The target is a VOC family protein from Pseudomonas.

Target sequence: MIGYVMLGVDDLSKAREFYDPLLAKLGAIPGDWSSERSTFYVSQPGKPMFAITKPYDGEPASAGNGTMVALPCASPALVDDIYAWVLANGASDEGAPGERGGEGSGFYGCYFRDALGNKLCVFNYAA

Starting minibinder sequence: SFERFFRRFANAVSGMSLSTQLAGARNLLASYPPETAELAKEVISEAAEDKPEFKAALEKVIKEQ

Predicted starting complex, target first:
């Protein structure tokens, strides 16, 4: 359903210092759609991409109130590790790792914002 | 094309911290069916030949599977 999502950043090189390692921890790397304006991260050939971009209109980027991107992760232990890493590397805390949606939901996630205020979730879902 | 992607993954993370390389390997290996995950183990291990610390740690991750 989703082809890709884009989040605005002001300085692509600076933002990549955060996002390159974060997406690498999630098994994704910059792909062929990347340019001087945008980095597109690919987790698998033919799967949806996650992108960061300088805004097309050339104005300062801003976080959208009420928006969030959730990125899947292979285990709760990896969710914990990624949460610790992002907080040590400039993210703002928006919710420590834990179950969401009640007992037996199978959803284990953490929440944070990048330096610009873009909200993200990293989660594991046990079927 | 999975082999090409796994090779690109290994090359892309080679300059990052050991912890990032290992987290990415764990997520990647857990994301694929067994036969594709075996290909990933082979390709990433080969690409890590010149990185002794990464190769040794990766072997531990593979054994955990």

All structures here are computed, and every statement about binding is a prediction drawn from a modeled interface rather than a measurement.

## Variant 1: Phe5→Tyr

Each variant is compared with the parent sequence, the best design so far. Phe5, in the binder's first helix, packs against target Ile29, Val42, Ser43 and Pro45. With tyrosine there, the design ranks lower. The new ring reaches Gln44 but leaves Ile29 and Val42, suggesting that the added hydroxyl is a poor fit for this nonpolar patch.

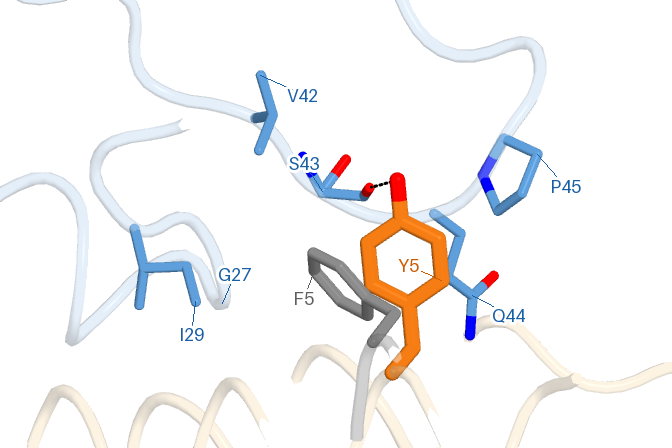
Phe5→Tyr near target Ile29, Val42 and Pro45, with the old side chain gray, the new one orange and target residues blue. The close-ups each come from a single predicted structure, whose polar contacts are dashed; the discussion ignores those that don't recur across predictions.

## Variant 2: Ala23→Val

Ala23, in the binder's second helix, rests against target Lys25. Valine at this position ranks lower. It still touches Lys25 but finds no new partner, and binder Phe5 loses target Pro45. A branched side chain may be awkward here, and valine also favors helices less than alanine does.

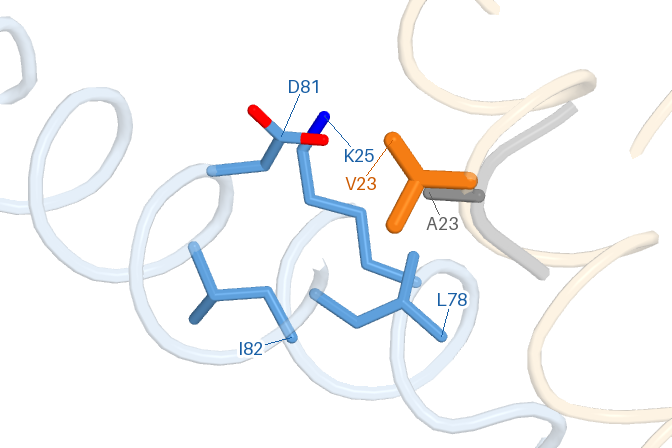
Ala23→Val beside target Lys25, Leu78 and Ile82.

## Variant 3: Phe9→Met and Tyr32→Phe

Binder Phe9, in the first helix, lies against target Gly27 and Ile29, while Tyr32, in a binder loop, touches target Gln44. Substituting both ranks far lower, and the model cannot place the binder reliably. Losing either the flat ring at position 9 or the hydroxyl at position 32 could be responsible.

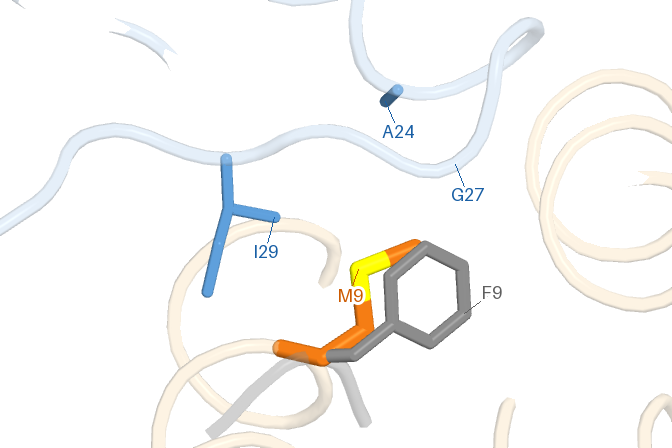
Phe9→Met with target Ala24, Gly27 and Ile29.

## Variant 4: Ala12→Phe

Ala12, in the binder's first helix, touches only target Ile29. The phenylalanine variant ranks higher and becomes the parent sequence. Its ring keeps Ile29 and extends to target Asp20 and Pro30, while binder Met16 gains target Pro21. The larger side chain probably covers surface that a methyl group cannot reach.

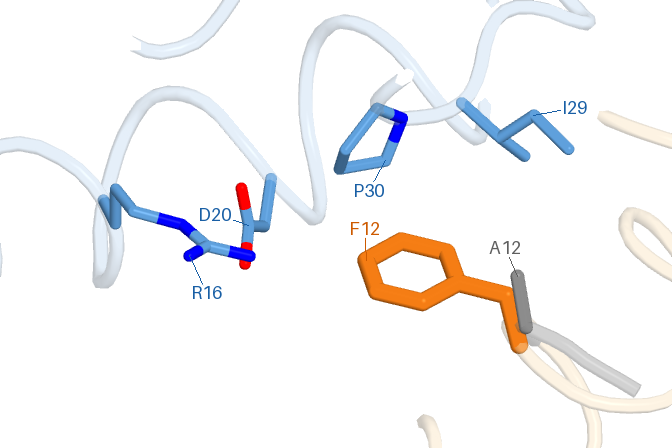
Ala12→Phe among target Asp20, Ile29 and Pro30.

## Variant 5: Tyr32→Trp

Binder Tyr32, which packs against target Gln44, is now replaced by tryptophan alone. The result ranks lower than the parent sequence. Trp32 only grazes Gln44, binder Phe2 and Phe5 both lose target Pro45, and a salt bridge between binder Arg4 and target Asp32 disappears. With these neighbors, the larger ring seems to unsettle the first helix.

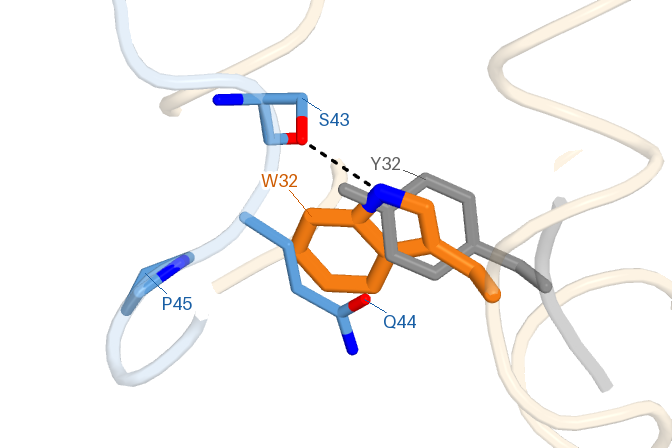
Tyr32→Trp beside target Ser43, Gln44 and Pro45.

## Variant 6: Ser31→Met

Ser31, at the end of the binder's second helix, makes a backbone hydrogen bond to target Gln44. Methionine ranks lower here. It packs against target Ser43 and Gln44, but the hydrogen bond is gone, and binder Phe2 and Phe5 come away from Pro45. The long side chain may crowd this target loop.

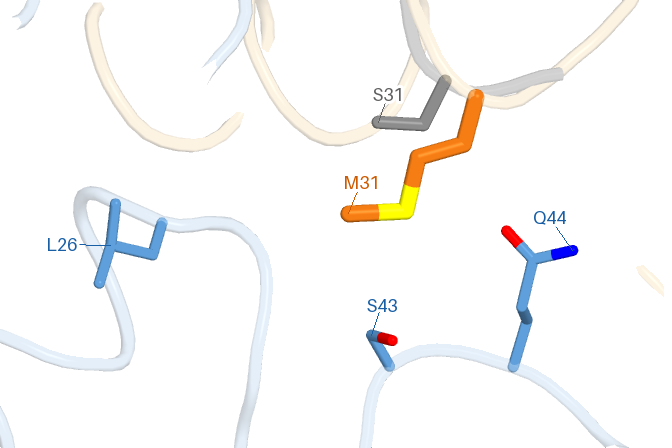
Ser31→Met near target Leu26, Ser43 and Gln44.

## Variant 7: Phe5→Tyr

Binder Phe5, still against target Ile29, Val42, Ser43 and Pro45, is changed to tyrosine in the parent sequence that now carries Phe12. This time the design ranks far lower. Tyr5 forms hydrogen bonds to the target backbone at Gly27, Val42 and Ser43, but gives up its packing on Ile29, Val42 and Pro45. Both tyrosine variants lose Ile29 and Val42 packing, and new hydrogen bonds apparently do not make up for it.

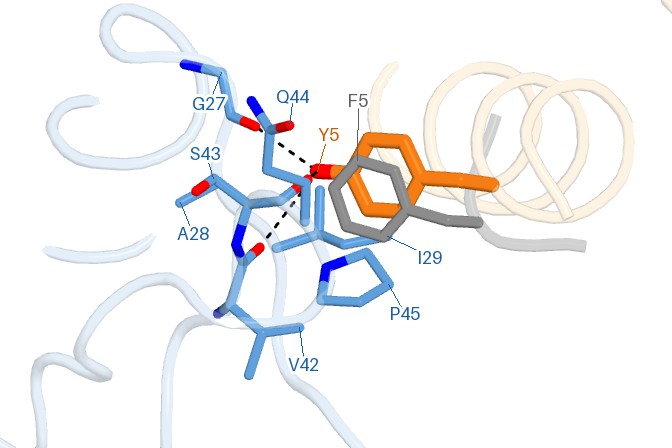
Phe5→Tyr with target Gly27, Ile29, Val42, Ser43 and Pro45.

## Variant 8: Thr20→Glu and Asn27→Lys

Both residues lie in the binder's second helix. Thr20 packs against target Ala24 and Lys25 and hydrogen-bonds to the latter, while Asn27 touches target Leu26 and hydrogen-bonds to the backbone of Lys25 and Ala74. The double substitution ranks far lower, with no dependable bound arrangement. Lysine cannot both donate and accept hydrogen bonds as an amide does, which offers one explanation, though Glu20 may matter as much.

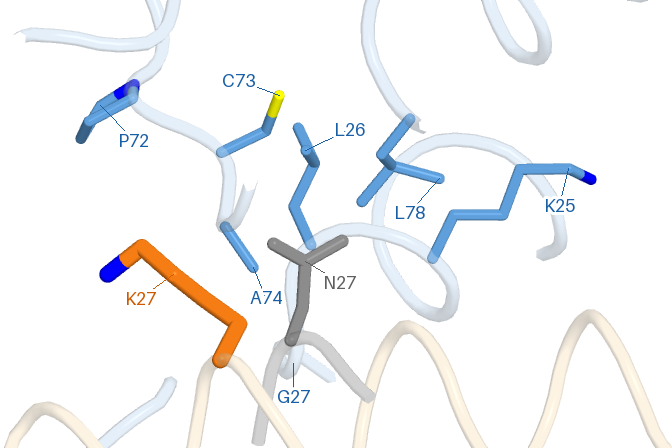
Asn27→Lys near target Lys25, Leu26 and Ala74.

## Variant 9: Phe2→Asn and Tyr32→Trp

Phe2, near the start of the binder's first helix, packs on target Pro45, and binder Tyr32 on the adjacent Gln44. Together these substitutions rank higher, and both enter the parent sequence. Asn2 hardly reaches Pro45 and binder Phe5 loses it, but Trp32 now lies against both Gln44 and Pro45.

Tryptophan alone ranked lower on the same background, so the residue at position 2 makes a difference. Removing the phenylalanine ring plausibly lets the indole settle against the proline. Whether Asn2 would help without Trp32 is untested.

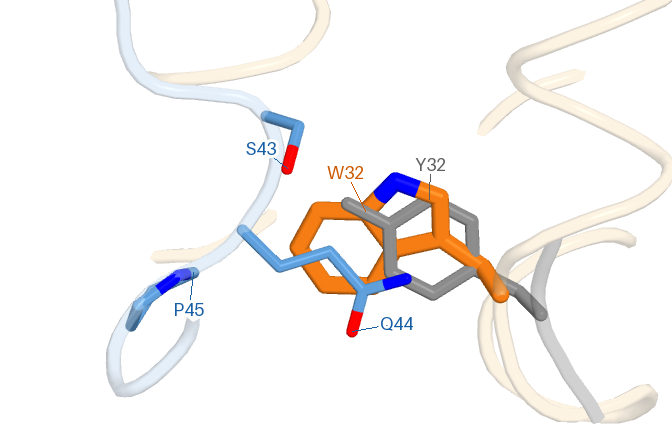
Tyr32→Trp with target Ser43, Gln44 and Pro45.

## Variant 10: Phe12→Leu and Thr20→Arg

Binder Phe12 now covers target Asp20, Ala24, Ile29 and Pro30, and binder Thr20 touches target Pro21 and Lys25. Changing both ranks far lower and leaves the binder's placement uncertain. Leucine offers less flat surface than phenylalanine, and arginine brings positive charge close to Lys25, so either could contribute. Both variants that put a long, charged residue at position 20 fare poorly, but neither isolates it.

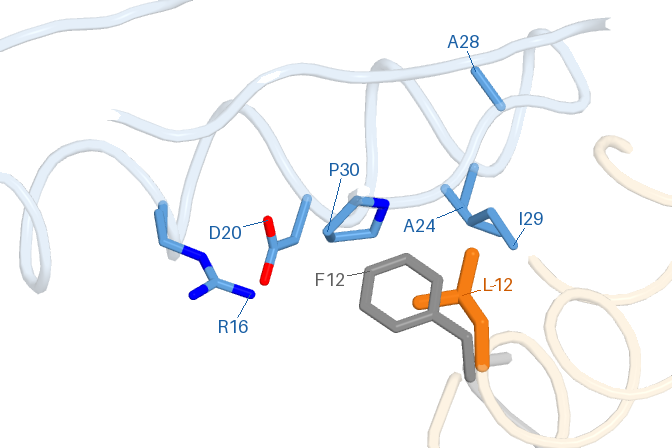
Phe12→Leu, with the variant laid onto the earlier design's pose, near target Asp20, Ala24, Ile29 and Pro30.

## Variant 11: Arg8→Ser

Arg8, in the binder's first helix, packs on target Ile29, hydrogen-bonds to the backbone of Pro30 and forms a salt bridge with Asp32. The serine variant ranks about level with the parent sequence and is not kept. Ser8 retains only a faint contact with Ile29. The lost polar interactions may be worth little because water competes for the same groups.

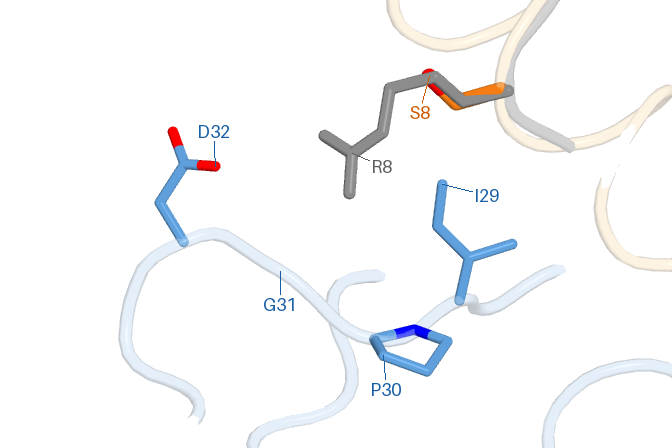
Arg8→Ser beside target Ile29, Pro30 and Asp32.

## Variant 12: Val13→Ser

Val13, in the binder's first helix, just brushes target Ala24. Serine leaves the ranking essentially unchanged, so valine stays. Ser13 has no consistent target contact, while binder Phe9 picks up Ala24 and binder Leu28 settles against target Gly27. Position 13 appears to be peripheral.

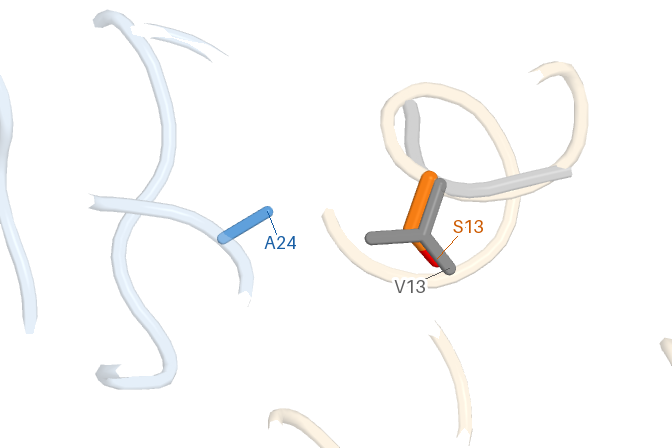
Val13→Ser near target Ala24.

## Variant 13: Leu58→Phe

Leu58 lies in the binder's fourth helix and makes no lasting contact with the target. With phenylalanine the design ranks higher, and this becomes the parent sequence. Phe58 does not engage the target either. Elsewhere, binder Phe5 regains target Pro45, Ser19 hydrogen-bonds to target Lys25 and Thr20 shifts from target Pro21 to Ala24, while Arg8 and Phe12 lose some packing. Altered packing within the binder might adjust its interface helices, but the contacts do not clearly explain the gain.

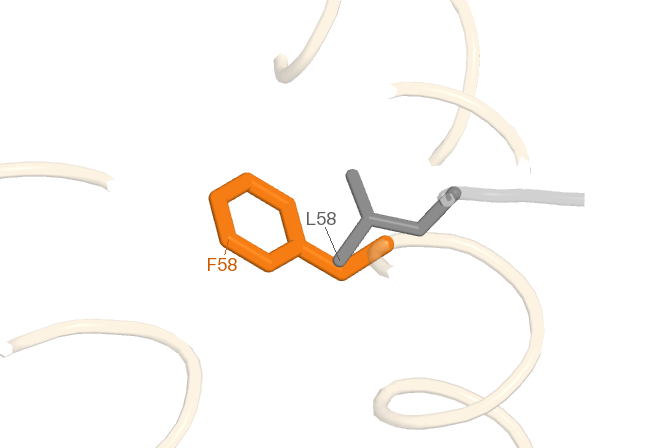
Leu58→Phe, with no target residue close enough to be drawn.

## Variant 14: Arg4→Glu

Arg4, in the binder's first helix, forms a salt bridge with target Asp32. Reversing its charge gives about the same ranking, and the parent sequence is retained. Glu4 makes no stable target contact, and binder Arg8 loses its hydrogen bond to Pro30. This salt bridge seems dispensable, perhaps because Arg8 still pairs with Asp32.

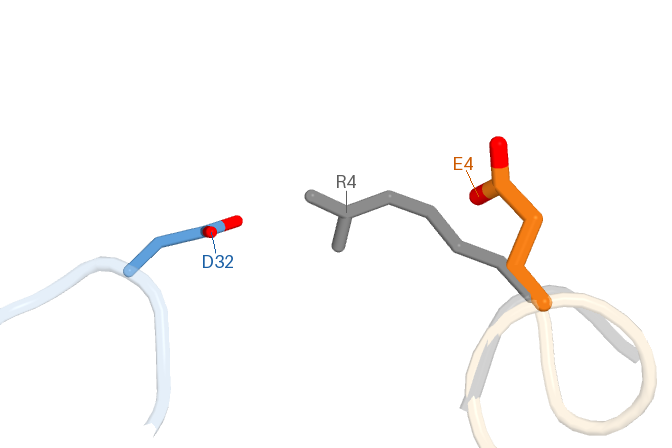
Arg4→Glu near target Asp32.

## Variant 15: Phe5→Met and Asn27→Pro

Binder Phe5 packs against target Ile29, Val42, Ser43 and Pro45, while binder Asn27 touches target Lys25 and Leu26 and hydrogen-bonds to the backbone of Lys25 and Ala74. This pair of substitutions ranks far lower. Met5 keeps the same partners except Pro45. Pro27 only skims target Leu26, Gly27 and Gln44, the hydrogen bonds vanish, and neighboring binder Arg26 loses target Leu78. Proline lacks the side-chain amide and tends to distort helices, making it a likely contributor, although the two effects cannot be separated.

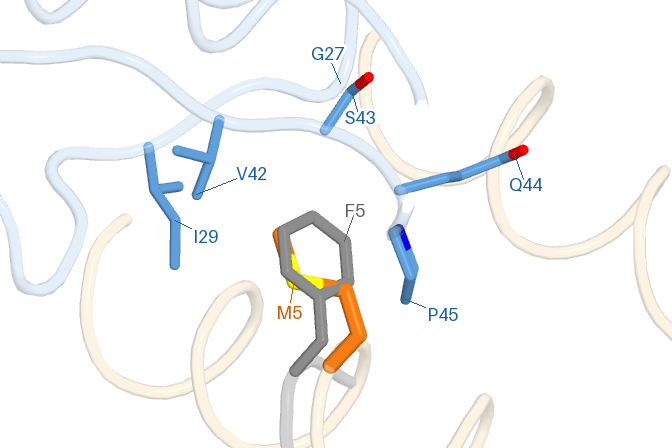
Phe5→Met among target Ile29, Val42, Ser43 and Pro45.

## Variant 16: Met16→Tyr and Leu28→Val

Met16, in the loop between the binder's first two helices, packs on target Asp20, Pro21 and Ala24. Leu28, in the second helix, lightly touches target Gly27. The variant ranks on a par with the parent sequence and is not carried forward. Tyr16 adds a hydrogen bond to Asp20 but leaves Ala24, and Val28 packs against Gly27. Gains and losses may simply offset each other.

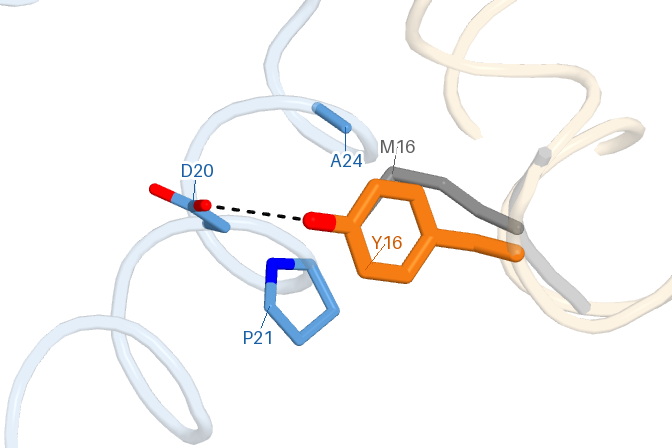
Met16→Tyr beside target Asp20, Pro21 and Ala24.

## What the predictions favor

The best design is variant 13, which carries Phe2→Asn, Ala12→Phe, Tyr32→Trp and Leu58→Phe. It ranks far higher than the starting sequence, and its interface is predicted with confidence.

Final sequence: SNERFFRRFANFVSGMSLSTQLAGARNLLASWPPETAELAKEVISEAAEDKPEFKAAFEKVIKEQ

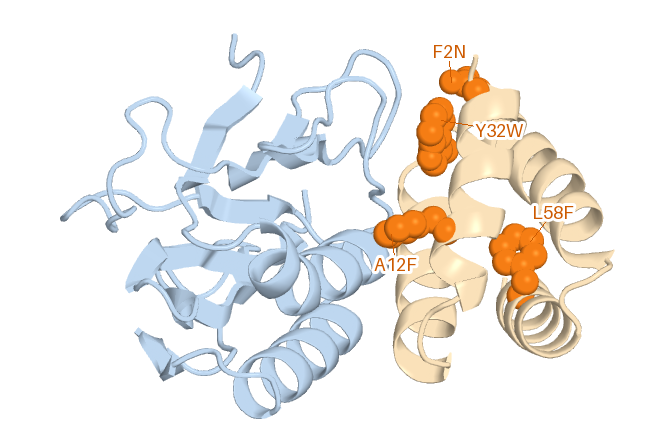
The whole final complex, with the target pale blue, the binder pale orange and side chains that differ from the start as orange spheres.

The predictions favor aromatic rings around target Ile29, supplied by binder Phe5, Phe9 and Phe12. Phenylalanine is clearly preferred to tyrosine at position 5 and to alanine at position 12, while the evidence for Phe9 comes only from a double substitution. At target Gln44 and Pro45, binder Trp32 is favored when paired with Asn2 rather than Phe2. Away from the interface, Phe58 also helps, for uncertain reasons.

Along the second helix, the models favor compact side chains: Ser19, Thr20 and Ala23 at target Lys25, Asn27 bonding to the backbone of Lys25 and Ala74, and Ser31 beside Gln44. Binder Arg4, Arg8 and Val13 each tolerate the single substitution tried, and positions 16 and 28 tolerate a joint change.

The predictions argue against a hydroxyl on the ring at position 5 and against added bulk at positions 23 and 31. Long, charged residues at position 20 and lysine or proline at position 27 are also best avoided, although these were tested only alongside other substitutions.